# Side-chain replacements in a minibinder against a cupin domain-containing protein

The target is a cupin domain-containing protein.

Target sequence: MKITKNSLETTPGPSEWFTGAVYIDTIATPSEPSRLAAASVNFAPGARTAWHTHPLGQTIYVTQGLGLCQRRGGPVETIRPGDRVFFEPGEDHWHGAAPNRFMTHTAMQEADDSGSPVTWGEHVTDEEYNAAPAS

Starting binder sequence: SLEAFERALRRVAPLPGGEEFAQWARRKVLAVLDDPDASPEDRRRARRLRGVLRRIIERFIREREAQ

In silico complex, binder last:
Amino acid sequence: MKITKNSLETTPGPSEWFTGAVYIDTIATPSEPSRLAAASVNFAPGARTAWHTHPLGQTIYVTQGLGLCQRRGGPVETIRPGDRVFFEPGEDHWHGAAPNRFMTHTAMQEADDSGSPVTWGEHVTDEEYNAAPAS
Amino acid sequence: SLEAFERALRRVAPLPGGEEFAQWARRKVLAVLDDPDASPEDRRRARRLRGVLRRIIERFIREREAQ
Repeated sequence: MKITKNSLETTPGPSEWFTGAVYIDTIATPSEPSRLAAASVNFAPGARTAWHTHPLGQTIYVTQGLGLCQRRGGPVETIRPGDRVFFEPGEDHWHGAAPNRFMTHTAMQEADDSGSPVTWGEHVTDEEYNAAPAS
Repeated sequence: SLEAFERALRRVAPLPGGEEFAQWARRKVLAVLDDPDASPEDRRRARRLRGVLRRIIERFIREREAQ
């Protein structure tokens, strides 16, 4: 049993894969025989991931604020604390905070046999981001 | 890193929606202050940041009341 207490530590999301200010607190790192990768991801207003896929899918669980997500070819959806989203294996998607709201979610995904849990694509443009749902 | 956290606090907390970020940051600070095993240096940093966060949150409250 290993307890990691909350602390002042956080990791900024790399600008290669995130737009805006994002702060990542690791929950779990793959460690044989486990393939679990998990983090608490904290998005400043307007911040979001790039388009990306997960070879074994991804689950996110919203814990604070107001979020947005979208699969390629679908509408931008609003997500709120307590909401859970499953992105299918290979499904291109993004998620982030609403324009004037912070958002925090847990992200959970499995690394594949090569050790990779994710494949990153292009940044989400302001035009794509601002296509948020009317309601 | 601690540097990333302090930078985040100063850059992000003043933005629109930053009150929620400041509350998130405050939970991390309070966790250190409530931890009996935290180092004296970490406690000192946490106390300093608590003061910074209090001023930021108070400003948001004043701005909201002025609207």

All structures and binding outcomes here are predictions from modeled complexes, not measurements.

## Design 1

The binder takes two replacements, F to Q at position 5 and K to G at position 28. F5 rests on target L8 and T10, while K28 forms a salt bridge with target D25 and hydrogen bonds to N6 and the backbone of S7 and E9. The predicted effect on binding is strongly negative. No reliable complex emerges, plausibly because both nonpolar and polar anchors are removed.

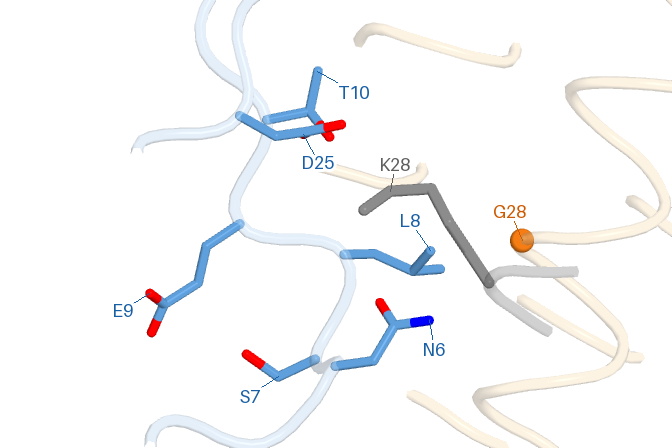
K to G at position 28 near target N6 through T10 and D25, with the old side chain gray, the new residue orange and the target blue. In every panel, a dashed line is a polar contact in that particular model; the text counts only contacts that most of the models share.

## Design 2

The same contacts are at stake with F to A at position 5 and K to Y at position 28. The model reports greatly impaired binding. The binder's placement is uncertain; alanine presumably covers too little surface, and tyrosine lacks the charge to pair with target D25.

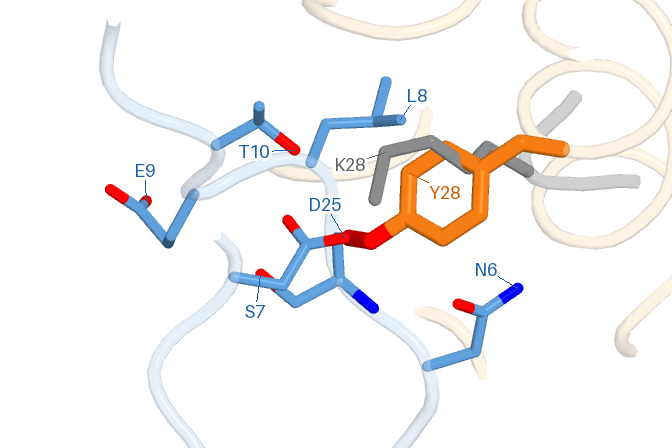
K to Y at position 28 near target N6 through T10 and D25.

## Design 3

V to I at position 12 enlarges a side chain touching target Y23 and A44. In this model, the binder appears no better or worse at binding. Isoleucine meets target A21, Y23 and F102, apparently an even exchange of nonpolar contacts. The parent sequence, the best so far, keeps valine.

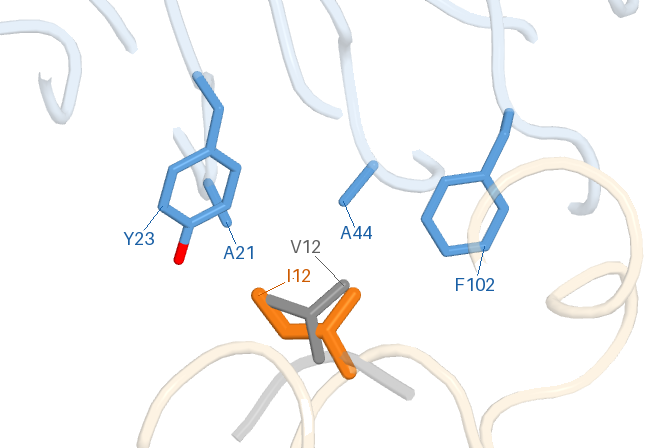
V to I at position 12 with target A21, Y23, A44 and F102.

## Design 4

F to S at position 21 accompanies R to N at position 27, both in helix 2. F21 lies against target Y23 and F102, and R27 hydrogen bonds to target Q64. Predicted affinity sinks far below that of the parent sequence. No dependable pose is found. Lost aromatic packing is a likely cause, though either replacement could contribute.

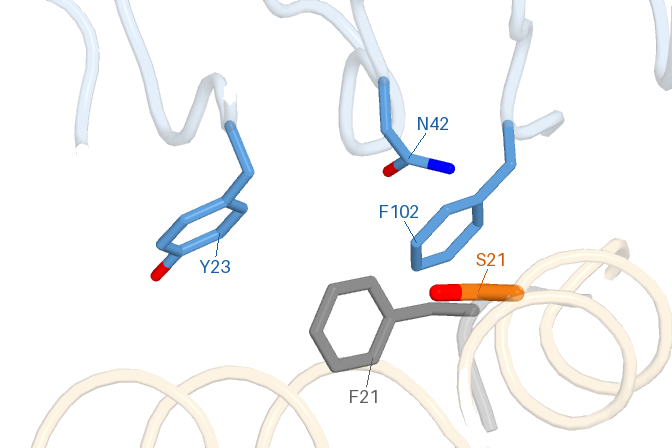
F to S at position 21 with target Y23, N42 and F102.

## Design 5

K to N at position 28 alters only the lysine linking target D25 with N6, S7 and E9. Under this replacement, modeled affinity moves sharply downward. The binder has no convincing placement, suggesting that a short, neutral amide cannot supply lysine's reach and charge.

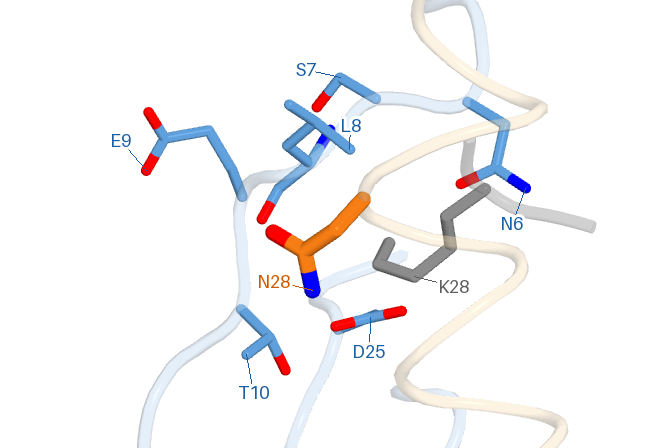
K to N at position 28, overlaid on the earlier pose, with target N6 through T10 and D25.

## Design 6

L to V at position 33 and V to Q at position 52 change residues without consistent target contacts. The computed verdict is essentially unchanged binding. Neither new residue engages the target, although binder V29 now meets target L8. The pair is not kept.

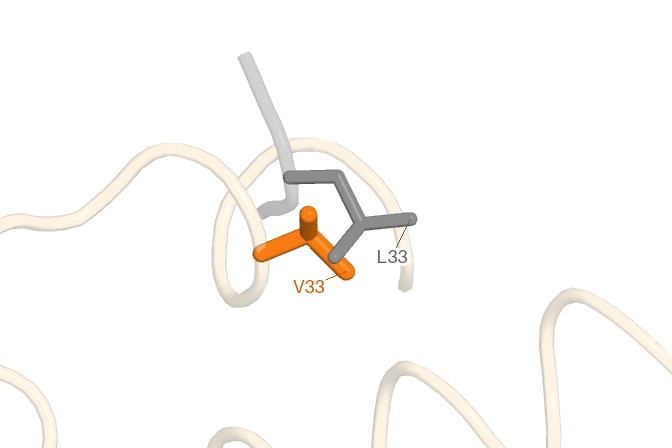
L to V at position 33, with no target residue close enough to draw.

## Design 7

A to L at position 8 adds bulk where helix 1 touches target Y23. The predicted effect on binding is negative. Leucine reaches target A21 as well as Y23, but binder S1, L2 and A4 lose contacts with target T10, E9 and P12. The larger side chain may displace the start of the helix.

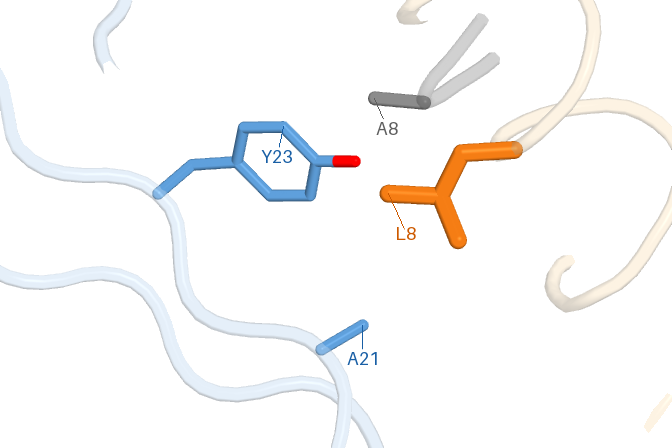
A to L at position 8 with target A21 and Y23.

## Design 8

R to P at position 27 and K to G at position 28 replace the partners of target Q64, D25 and the loop around S7. The model returns severely impaired binding. No trustworthy pose remains. Besides removing polar contacts, proline and glycine probably destabilize helix 2.

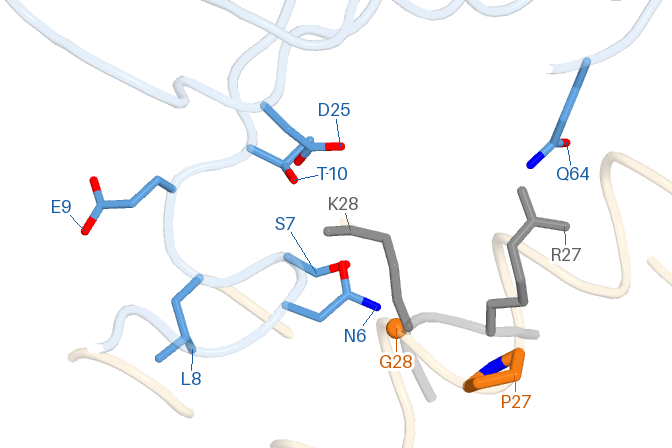
R to P at position 27 and K to G at position 28 with target N6 through T10, D25 and Q64.

## Design 9

D to N at position 34 removes a charge at the end of helix 2, where aspartate has no lasting target contact. In this model, the binder appears better at binding. N34 makes no lasting contact either, so contacts do not explain the gain. This becomes the parent sequence.

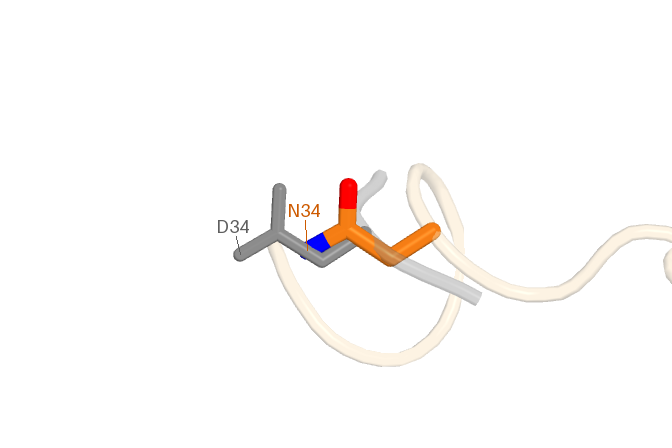
D to N at position 34, with no target residue close enough to draw.

## Design 10

F to L at position 5 replaces the ring resting on target L8 and T10. Predicted affinity falls below that of the parent sequence. L5 instead contacts target Y23 through packing and a backbone hydrogen bond, which seems insufficient to repay the lost loop contacts.

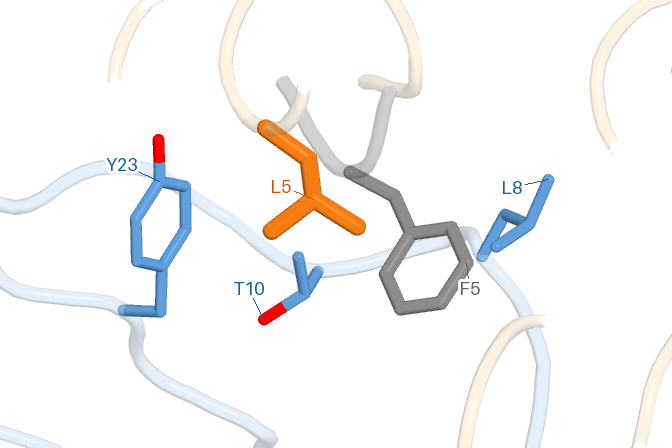
F to L at position 5 with target L8, T10 and Y23.

## Design 11

A to R at position 4 and A to D at position 8 replace alanines touching target P12 and Y23, respectively. Under this pair, modeled affinity hardly moves. Both contacts persist and D8 adds a hydrogen bond to Y23, perhaps offset by helix 1 losing contacts with target L8, E9 and T10. The parent sequence stays.

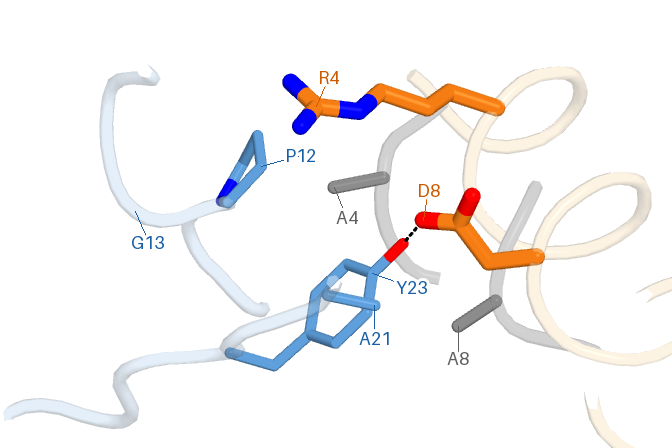
A to R at position 4 and A to D at position 8 with target P12, G13, A21 and Y23, the old binder overlaid on the new pose.

## Design 12

F to L at position 5 now joins A to D at position 8. F5 touches target L8 and T10, and A8 touches target Y23. The computed verdict is improved binding, and both replacements enter the parent sequence.

L5 and D8 each pack against and hydrogen bond to target Y23, leucine through its backbone. D8 also reaches target A21, and the binder's A4 backbone bonds to Y23. Since leucine alone is unfavorable, aspartate apparently completes an arrangement around Y23 that outweighs the lost loop contacts. A replacement's value can depend on its neighbors.

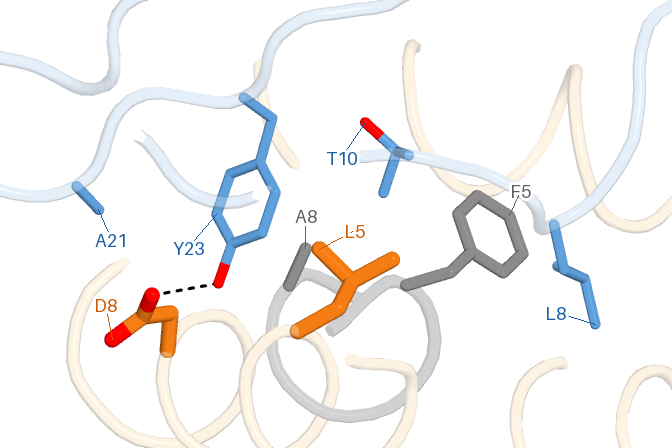
F to L at position 5 and A to D at position 8 with target L8, T10, A21 and Y23.

## Design 13

D to A at position 8 comes with E to R at position 65. D8 engages target A21 and Y23, whereas E65 has no regular target partner. The predicted effect is strongly negative. A8 still touches Y23 but loses the hydrogen bond and A21, and binder D35 loses its salt bridge to target K5. This fits a role for D8, although R65 may share responsibility.

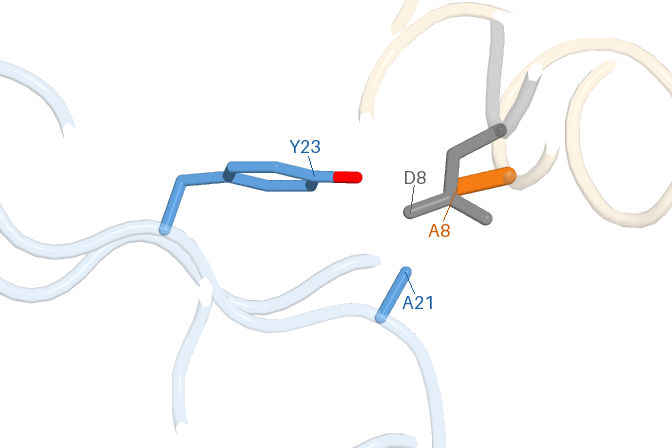
D to A at position 8 with target A21 and Y23.

## Design 14

D to E at position 8 and E to D at position 20 change length while preserving charge. D8 contacts target A21 and Y23; E20 pairs with target R101 and contacts F102, including its backbone. The model reports greatly impaired binding. E8 still bonds to Y23 and D20 still pairs with R101, but the A21 contact and F102 hydrogen bond disappear, and binder A4 and L5 release Y23. Side-chain length evidently matters at one or both positions.

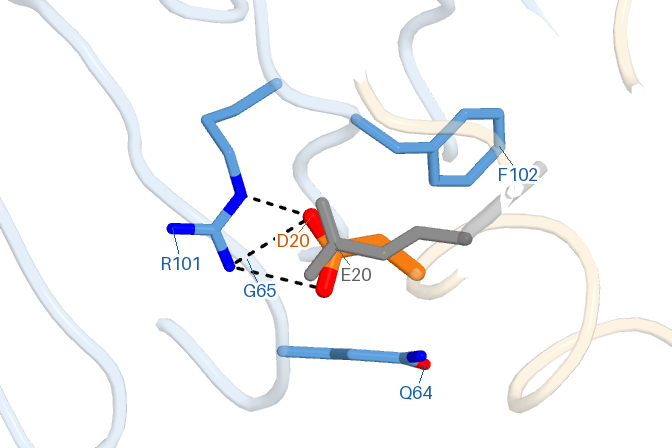
E to D at position 20 with target Q64, G65, R101 and F102.

## Design 15

F to Y at position 21 adds a hydroxyl to the ring lying among target Y23, A44 and F102. In this model, the binder appears much worse at binding. Y21 retains only A44, and binder D35 separates from target K5. This largely nonpolar patch probably accommodates the hydroxyl poorly.

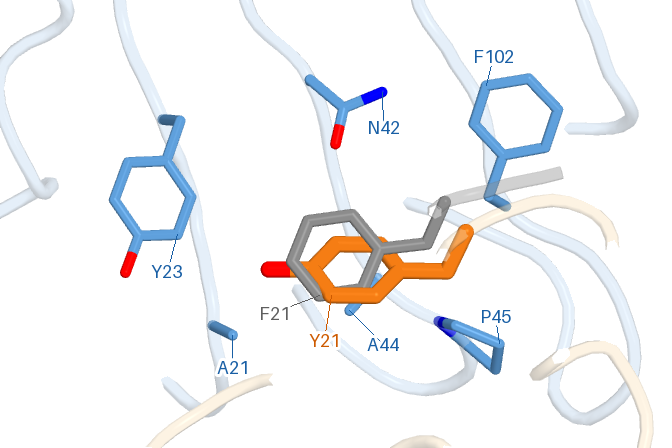
F to Y at position 21 with target residues including Y23, A44 and F102.

## Design 16

A to S at position 4 accompanies A to G at position 31. The A4 backbone bonds to target Y23, and A31 sits against target N6. Predicted affinity drops below that of the parent sequence. Serine adds a hydrogen bond to Y23, but glycine only grazes N6, and the bonds from binder K28 to N6 and D35 to target K5 vanish. Glycine may loosen this end of helix 2.

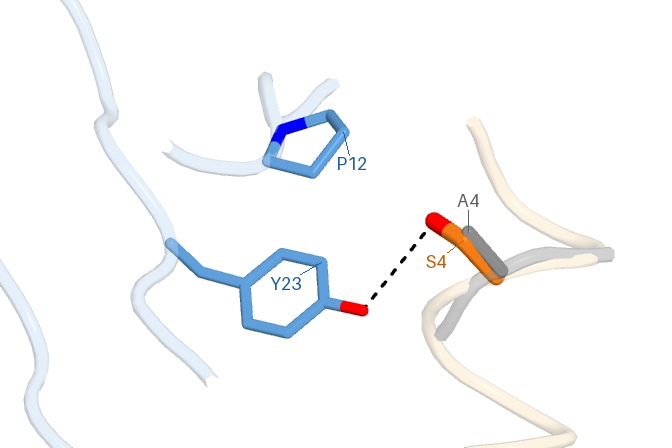
A to S at position 4 with target P12 and Y23.

## Design 17

K to T at position 28 is paired with R to M at position 45. K28 bonds to target N6, S7, E9 and D25, while R45 merely brushes target L8. Under these replacements, modeled affinity moves downward. T28 touches only target L8, M45 has no stable contact, and the salt bridge to target K5 is lost. Losing lysine's polar network is the likeliest explanation.

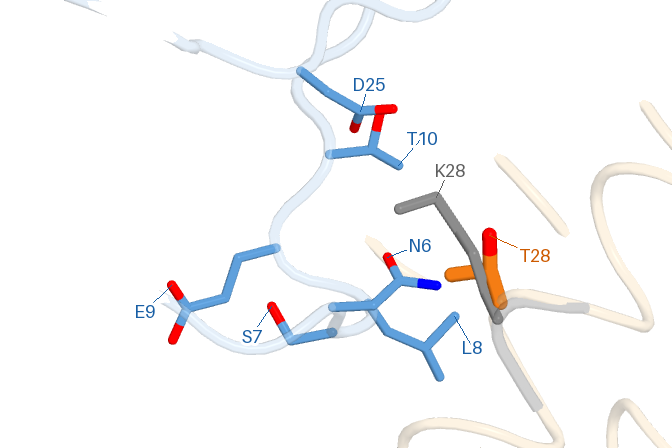
K to T at position 28 with target N6 through T10 and D25.

## Design 18

G to S at position 17 comes with D to I at position 42. G17, in a binder loop, skims target P45 and N100 through F102; D42 lightly touches target L8. The computed verdict is greatly reduced binding. S17 bonds to the target N100 backbone and meets R101, while I42 stays peripheral. Helix 1 loses backbone bonds to target Y23, so serine may gain its contacts by shifting the binder.

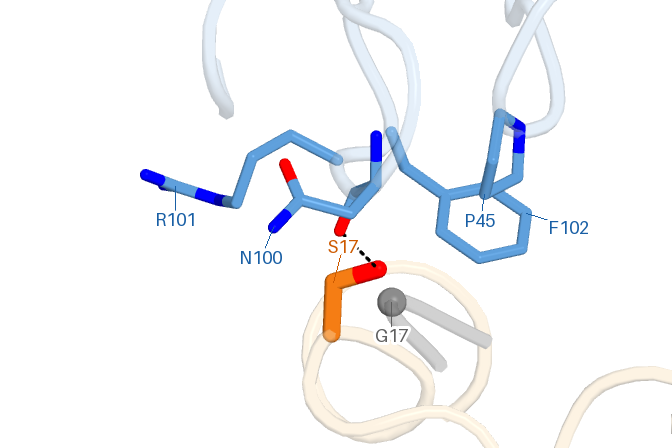
G to S at position 17 with target P45, N100, R101 and F102.

## Design 19

L to T at position 2 accompanies A to R at position 4. L2 now scarcely reaches target L8, and the A4 backbone bonds to target Y23. The predicted effect is positive, and both replacements are kept. T2 and binder L49 settle against target L8, while R4 retains the Y23 bond and adds target P12. The pair seems to recover loop packing without sacrificing the hold on Y23.

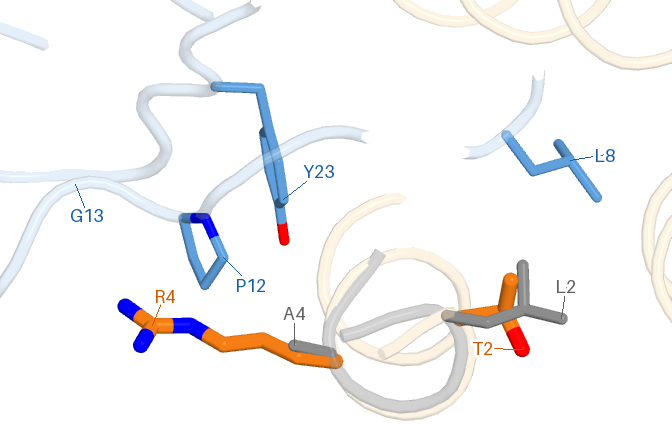
L to T at position 2 and A to R at position 4 with target L8, P12, G13 and Y23.

## What the predictions favor

Design 19 is the best overall, with predicted binding far better than at the start. It carries the new residues T2, R4, L5, D8 and N34.

Final binder sequence: STERLERDLRRVAPLPGGEEFAQWARRKVLAVLNDPDASPEDRRRARRLRGVLRRIIERFIREREAQ

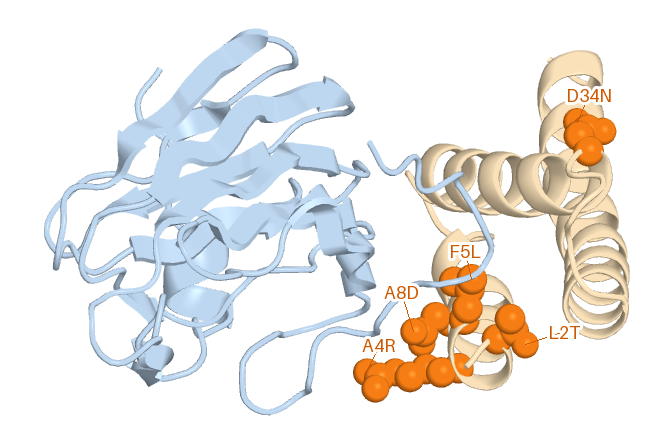
The final complex, with the target pale blue, the binder pale orange and side chains differing from the start as orange spheres.

The predictions favor surrounding target Y23. Binder L5 helps there when paired with the short, hydrogen-bonding D8, and position 21 suits phenylalanine, which spans target Y23, A44 and F102. Binder W24, never varied, also covers Y23 and F102. T2 and R4 together add packing against target L8 and P12.

Among polar contacts, the models favor a long, positive lysine at binder position 28, facing target D25 and the loop around S7. The best design also retains binder E20, R27 and D35 opposite target R101, Q64 and K5, and benefits from N34 for reasons the contacts leave open.

The predictions argue against replacing K28, adding a hydroxyl to F21 or placing leucine at position 8. More tentatively, because these replacements come in pairs, they discourage changing acid lengths at positions 8 and 20, enlarging G17, and putting glycine or proline into helix 2.